Side-chain replacements in a minibinder against a MarR family regulator

The target is a DNA-binding MarR family transcriptional regulator from Phyllobacteriaceae.

Target sequence: MTSAESSPPSDSQSDEAEALRKLSVPDIEDIIGYKLRLAQLLVFQDFLETFSELRLRPAEFSVLVLIARSPGLKQTEVAERLGIKRANFVALMDGLERRGLAERRKSANDKRSHSLHLTPEGHRFAERMLAIWKTHEQRFVDRLGGREARDKLIELLDRLLDTEHKSTSSR

Starting binder sequence: MKTLKELLREFLELMRPVVENASPATEPLFIQIANSFLTASDSILAGDEPYDEEVEEIQDEFMELVVEWFRKRREREAAQ

Predicted structure:
Amino acid sequence: MTSAESSPPSDSQSDEAEALRKLSVPDIEDIIGYKLRLAQLLVFQDFLETFSELRLRPAEFSVLVLIARSPGLKQTEVAERLGIKRANFVALMDGLERRGLAERRKSANDKRSHSLHLTPEGHRFAERMLAIWKTHEQRFVDRLGGREARDKLIELLDRLLDTEHKSTSSR
Amino acid sequence: MKTLKELLREFLELMRPVVENASPATEPLFIQIANSFLTASDSILAGDEPYDEEVEEIQDEFMELVVEWFRKRREREAAQ
């Protein structure tokens, strides 16, 4: 004989569910956090599709950009700026060197340390990478309705990140 | 305790049916799994666990699923 405990509903949970409905729960698409997460994934997905032909991982992209902007930075400086543990950064650099894109050279000021440089092939690759990135960015400008809209979005995101409140009250 | 590699593999397997059944109803779950994966994935490079070829393969498969999700989303919107 099975008992009559076949799951009577809890009156306190039913009361809690009713209270939640009375709070006028917003549509999830009207919540800033939801919208930001979806938008971030949409932009990131487009980035991944755009860069798939280059077979380039996000960490490799970041390393190449930093070296291109600041040739001669030491390996430790680049790893620290990117938040990458030394052993993992060495592995990333080994991969970039195998592809012929980057190289380590002995530092002119400290022969026991290495500075990072793009090879000639690495320079050509970085130029192509940045050109593709600019096309990718232009698609977002177009989706937003133009540069003015894009600049407004950046301004609003800066406000959300509390950057403007720390500088001065110039509004 | 699970390694970060094992955790990434679990997120990959959770994502497969979400993308296979992509719809407006599964979108919140897709977002949650994707952001959790990306957070864990970024932690490997900063952490003590080795970043190896198997981790790269898991990341590649997961990113293909993300691309596929948005492809299906575009198809749904175009059919409306």

All structures and effects described here are predictions from a structural model, plausible but never verified by measurement.

Q: The first step makes E27I in the binder's second helix and F70R in its third. What happens?

A: Computed binding is essentially unchanged. The model cannot place the binder reliably with or without these replacements, so there are no contacts to compare. The starting sequence remains the working design.

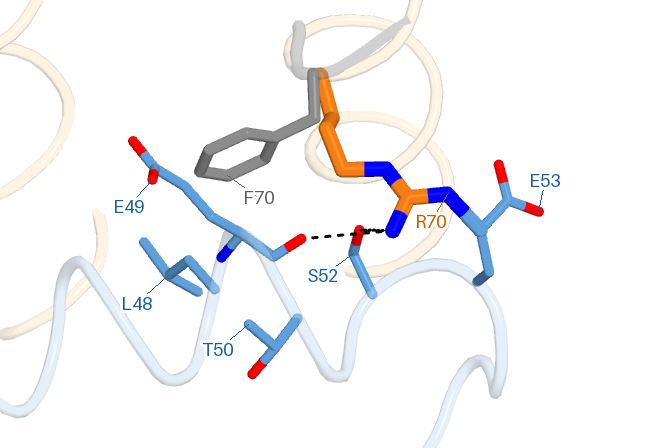
F70R near the target's Leu48, Glu49, Ser52 and Glu53, with the old side chain gray, the new one orange and target residues blue. The close-ups each come from a single predicted structure, whose polar contacts are dashed; a bond that most other predictions lack is treated as absent in the text.

Q: What does L38Q, in the second helix, do?

A: Computed binding goes up sharply. With Leu38 the binder has no dependable placement; with Gln38 it settles onto the target, and the new side chain grazes the target's Gln40, Leu41 and Phe44. A polar amide may suit this spot better than a hydrocarbon, though such light contacts hardly explain so large a gain. Gln38 joins the working design.

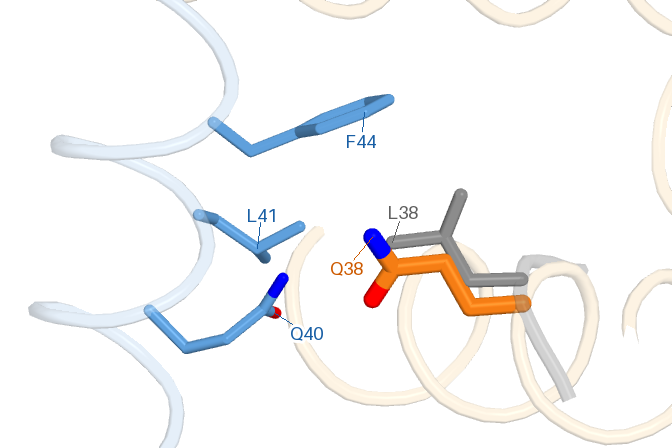
L38Q beside the target's Gln40, Leu41 and Phe44.

Q: How does R74Y, in the third helix, fare?

A: It is predicted to impair binding. The binder's Arg74 forms a salt bridge with the target's Glu49, whereas uncharged Tyr74 finds no lasting partner. The binder's Glu27 also comes near the target's Glu29, which should repel it. Losing the charge pair is the likely cost, and Arg74 stays.

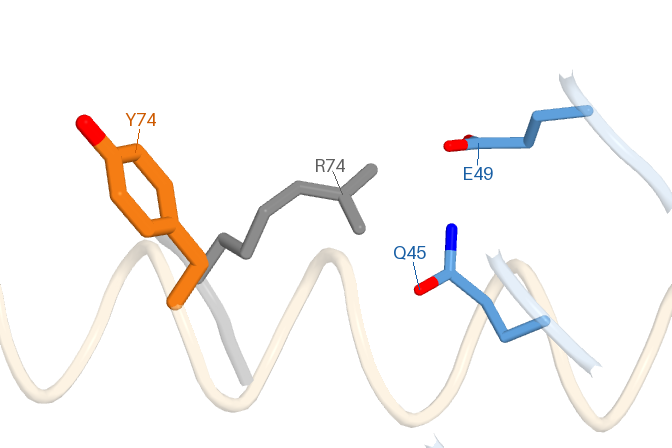
R74Y with the target's Gln45 and Glu49.

Q: What follows from G47A, in the loop after the second helix?

A: It is expected to reduce affinity greatly. The backbone of the binder's Gly47 hydrogen-bonds to the target's Asn88, and with alanine the model can no longer position the binder with confidence. Glycine allows backbone angles that other residues resist, so one added methyl group may distort or crowd the loop. Gly47 is kept.

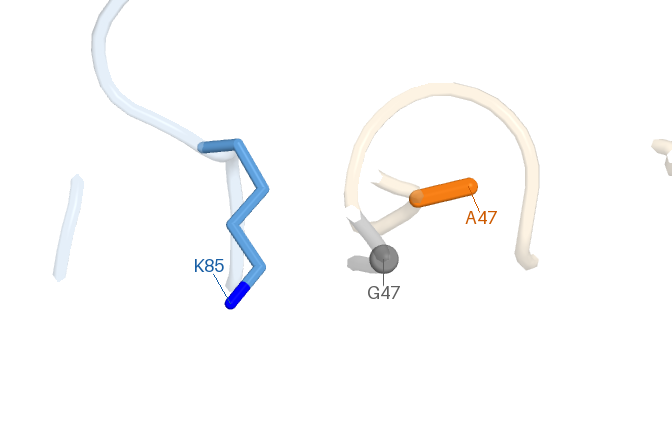
G47A near the target's Lys85.

Q: What is the effect of I44L, late in the second helix?

A: It is predicted to improve binding. Either residue hydrogen-bonds to the target's Asn88 through its backbone, so the effect looks indirect; leucine generally suits a helix better than beta-branched isoleucine. Elsewhere the picture is mixed: the binder's Arg74 gains a hydrogen bond to the target's Gln45, its Asn35 loses one to the target's Arg37, and its Glu27 and Glu56 approach target glutamates. Leu44 is carried forward.

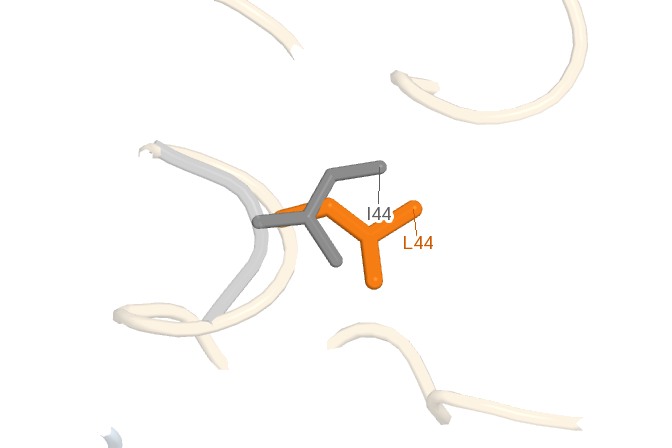
I44L, with no target residue close enough to be drawn.

Q: This step combines P50T in the loop with Q59W and R73F in the third helix. What is the result?

A: The set is strongly disfavored by the calculation. The binder's Trp59 rests against the target's Arg57 and Pro58, where Gln59 only brushes Arg57. Thr50, like Pro50, skims the target's Asn88, and Phe73 loses Arg73's faint contact with the target's Leu38. The added packing does not explain the drop. Giving up proline's rigidity in the loop might, but no replacement is tested alone, and all are discarded.

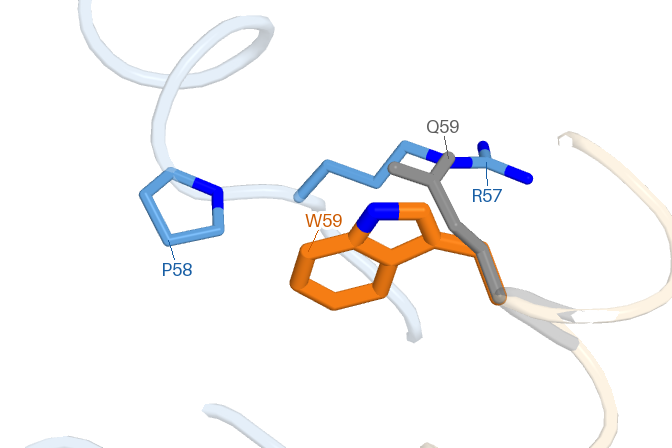
Q59W against the target's Arg57 and Pro58.

Q: What does E49D, in the binder's loop, do?

A: Computed binding goes down steeply. The binder's Glu49 makes a backbone hydrogen bond to the target's Asn88, while Asp49 merely brushes that residue. The charge is the same, so the shorter side chain may favor a different loop shape and pull the backbone out of line. The working design retains Glu49.

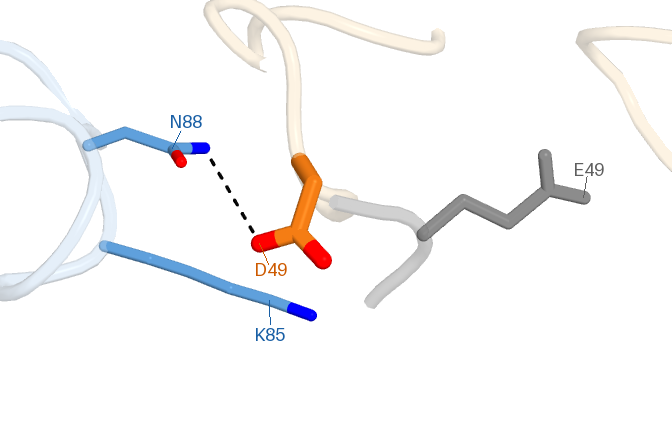
E49D near the target's Lys85 and Asn88.

Q: How do I31Q and A34T, both in the second helix, fare together?

A: The pair is expected to enhance affinity, and the binder shifts on the target. Before, its Ile31 lies against the target's Tyr34, Arg37, Leu38 and Leu41, and its Ala34 against Leu41. Afterward, Gln31 rests on the target's Gln45, while Thr34 hydrogen-bonds to Gln45 and touches Leu48. The binder's Asn35 gains a hydrogen bond to the target's Gln40, and Gln38 settles against the target's Phe44. Polar groups seem to suit the area around Gln45, though the credit cannot be divided. Both replacements are kept.

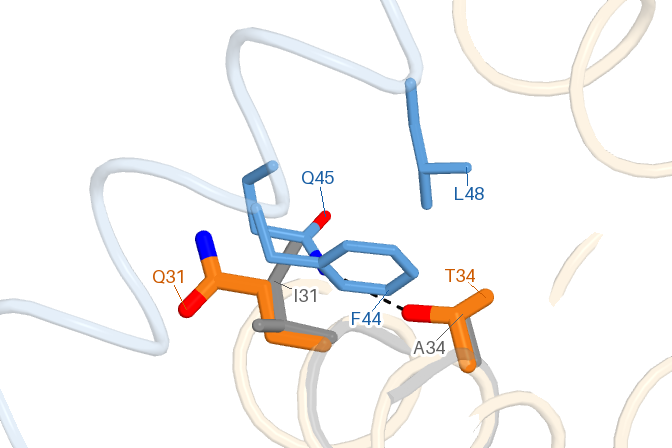
I31Q and A34T with the target's Phe44, Gln45 and Leu48.

Q: What comes of A46I, ending the second helix, with V66F and R74K in the third?

A: The combination is predicted to be very harmful. The binder's Ile46 presses on the target's Gly83, which Ala46 only grazes, and Phe66 makes fuller contact than Val66 with the target's Leu48 and Ser52. Lys74 preserves the salt bridge that Arg74 now makes with the target's Glu53. However, the binder's Thr34 loses its hold on the target's Gln45 and Leu48, and Gly47 loses its bond to the target's Asn88. The bulkier side chains may prop the surfaces apart. None of the three is adopted.

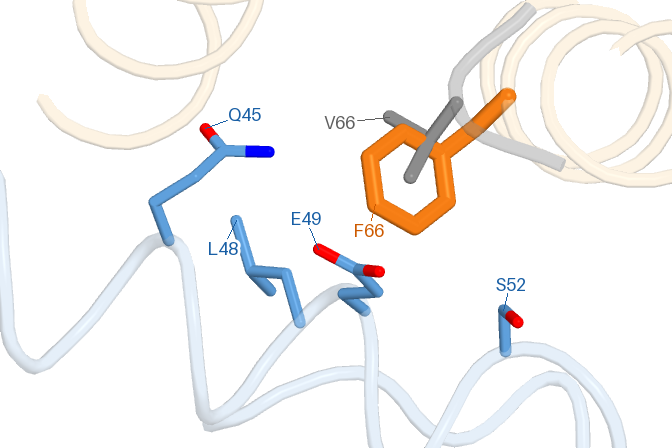
V66F among the target's Gln45, Leu48, Glu49 and Ser52.

Q: What happens with Y51E, in the loop?

A: It is expected to reduce affinity. The binder's Tyr51 hydrogen-bonds to the target's Arg57, bonds to Asn88 through its backbone, and lies against Asn88 and Ala91. Glu51 retains only light contact with the last two. The binder's Glu49 also loses its bond to Asn88, and Glu56 its salt bridge with the target's Arg57. A negative charge here may unsettle an already acidic loop. Tyr51 stays.

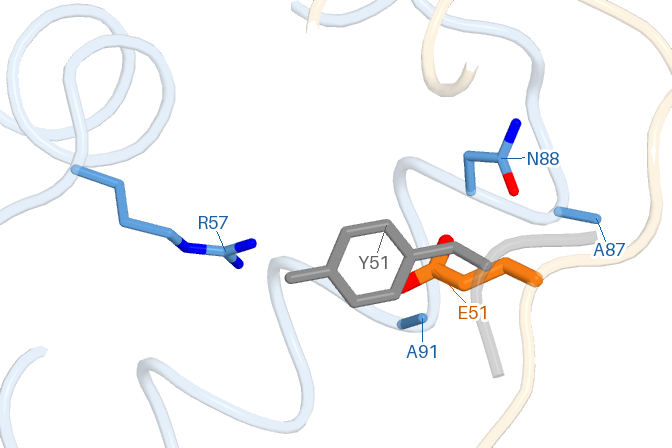
Y51E with the target's Arg57, Ala87, Asn88 and Ala91.

Q: What does R74K do by itself?

A: It is predicted to be harmless, with no clear gain. Lysine and arginine both form a salt bridge with the target's Glu53, so positive charge appears to be what counts. This also points to A46I, V66F or both as the trouble in the earlier triple replacement. The working design keeps Arg74.

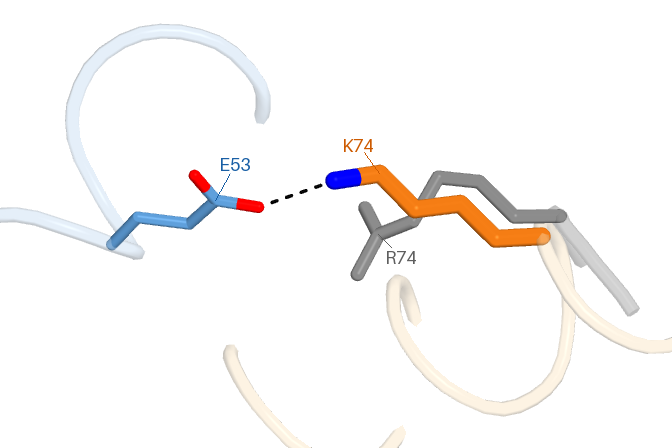
R74K facing the target's Glu53.

Q: The next step makes T39E in the second helix, Y51N in the loop and V67A in the third helix. How does it fare?

A: The set is favored by the calculation. The binder's Thr39 has no regular partner, but Glu39 forms a salt bridge with the target's Arg37. Asn51 gives up tyrosine's contacts with the target's Arg57 and Ala91, yet keeps the backbone bond to Asn88 and adds a bond to that residue's own backbone. Ala67 touches the target's Ser52 and Arg55, as Val67 does. The binder's Asn35 also switches its hydrogen bond from the target's Gln40 to Gln45. The new polar links plausibly help, although none is isolated. All three replacements enter the working design.

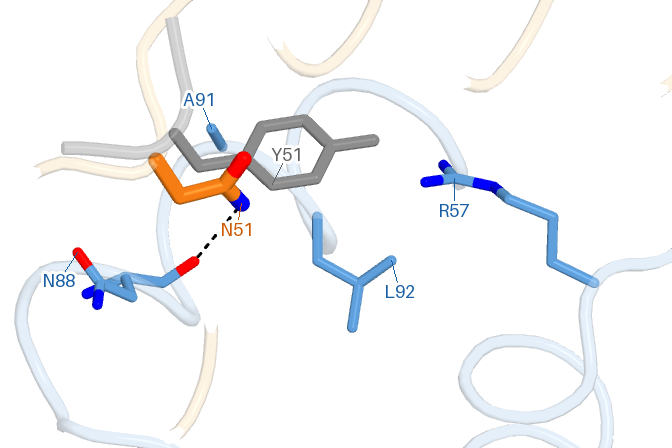
Y51N with the target's Arg57, Asn88, Ala91 and Leu92.

Q: What follows from N51Y in the loop with F70H in the third helix?

A: Computed binding goes down by a wide margin. The binder's Tyr51 reaches the target's Ala91 and Leu92 but lacks asparagine's bond to the Asn88 backbone. Phe70 covers the target's Leu48, Glu49 and Ser52, whereas the smaller, more polar His70 touches only Glu49. The binder's Glu56 and Met63 also lose contact with the target's Arg57. Since earlier working designs accommodate Tyr51, histidine is a reasonable suspect, but either replacement could contribute. Both are dropped.

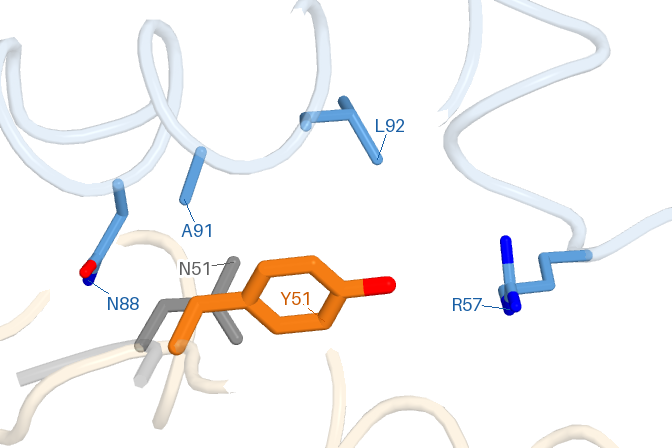
N51Y with the target's Arg57, Asn88, Ala91 and Leu92.

Q: What is the effect of F11Y, F37L and E57R, one in each binder helix?

A: Together they are predicted to impair binding. None of these positions holds a lasting contact with the target, before or after. Even so, the binder's Glu49 and Asn51 each lose a hydrogen bond to the target's Asn88, perhaps because altered packing within the binder moves the loop. The working design is unchanged.

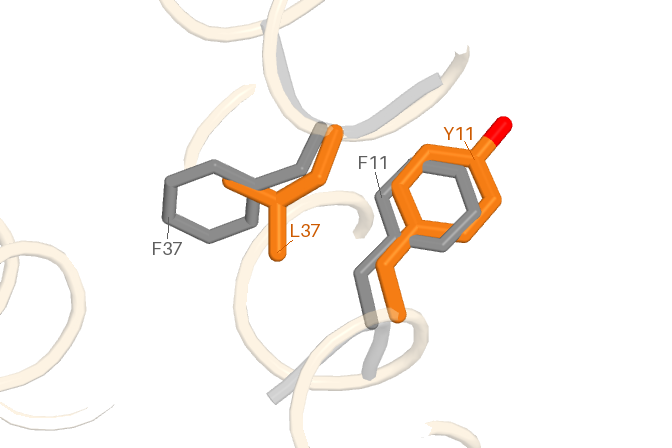
F11Y and F37L, with no target residue close enough to be drawn.

Q: What does L45E, near the end of the second helix, do?

A: It is predicted to be severely harmful. The binder's Leu45 nestles against the target's Ile84, while its backbone hydrogen-bonds to the Lys85 backbone and to Asn88. With Glu45, no reliable binding arrangement emerges. A carboxylate is probably costly to bury against a hydrophobic neighbor. Leu45 remains.

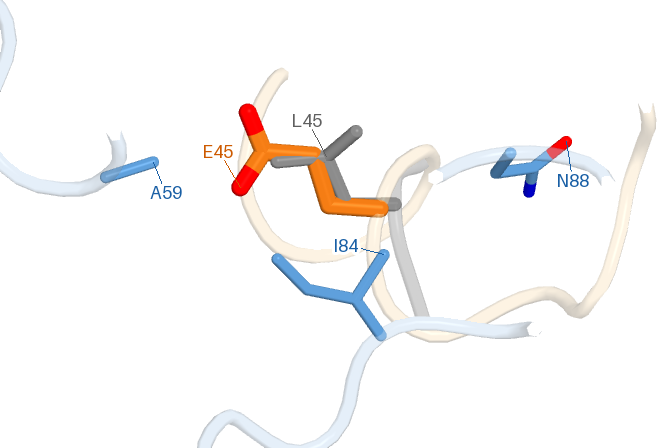
L45E near the target's Ala59, Ile84 and Asn88.

Q: How does S23E, in the loop before the second helix, fare with F37L?

A: The pair is heavily disfavored by the calculation. Neither position engages the target consistently in either form, so contacts offer no explanation. F37L appears in two losing steps, suggesting that Phe37 supports the binder's fold, but it is never tested alone. Neither replacement is kept.

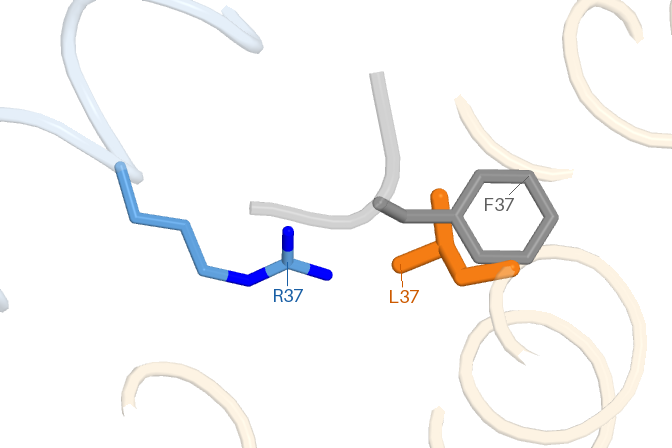
F37L near the target's Arg37.

The best design overall carries I31Q, A34T, L38Q, T39E, I44L, Y51N and V67A. Its interface is modelled with confidence, and its predicted binding is far better than that of the start.

Final binder sequence: MKTLKELLREFLELMRPVVENASPATEPLFQQITNSFQEASDSLLAGDEPNDEEVEEIQDEFMELVAEWFRKRREREAAQ

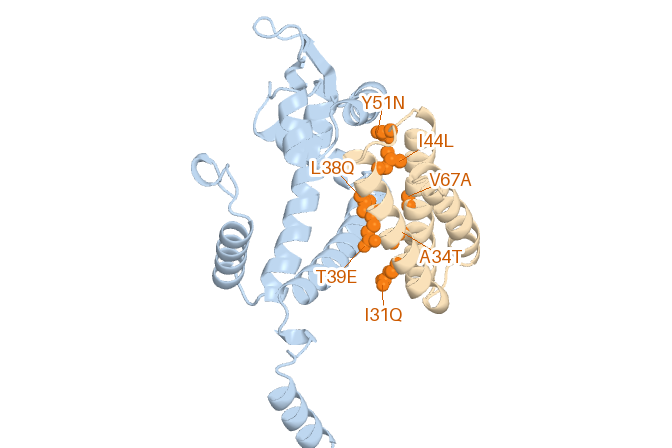
The whole final complex, with the target pale blue, the binder pale orange and side chains that differ from the start as orange spheres.

The predictions favor a binder that surrounds the target's Asn88 with backbone hydrogen bonds, here from positions 44, 45, 47, 49 and 51. That stretch does best with leucine at 44, hydrophobic leucine at 45 against the target's Ile84, glycine at 47 and glutamate at 49. Neutral asparagine or tyrosine serves at 51. Along the second helix, the preferred designs use polar residues: Gln31, Thr34 and Asn35 around the target's Gln45, and Gln38 against its Phe44 and Pro58.

On the third helix, the favored arrangement lays Phe70 across the target's Leu48, Glu49 and Ser52, flanked by the smaller Val66 and Ala67. Complementary charges complete the interface. The binder's Glu39, Asp48, Glu56 and Glu64 meet the target's Arg37, Lys85, Arg57 and Arg55, respectively, while its Arg73 meets the target's Glu49 and arginine or lysine at 74 meets Glu53.

The calculation disfavors glutamate at binder positions 45 and 51, alanine at 47, aspartate at 49 and tyrosine at 74. Less certainly, because they are tested only in combinations, it argues against added bulk at 46 and 66, histidine at 70, and replacing Phe37, even though that residue makes no lasting contact with the target.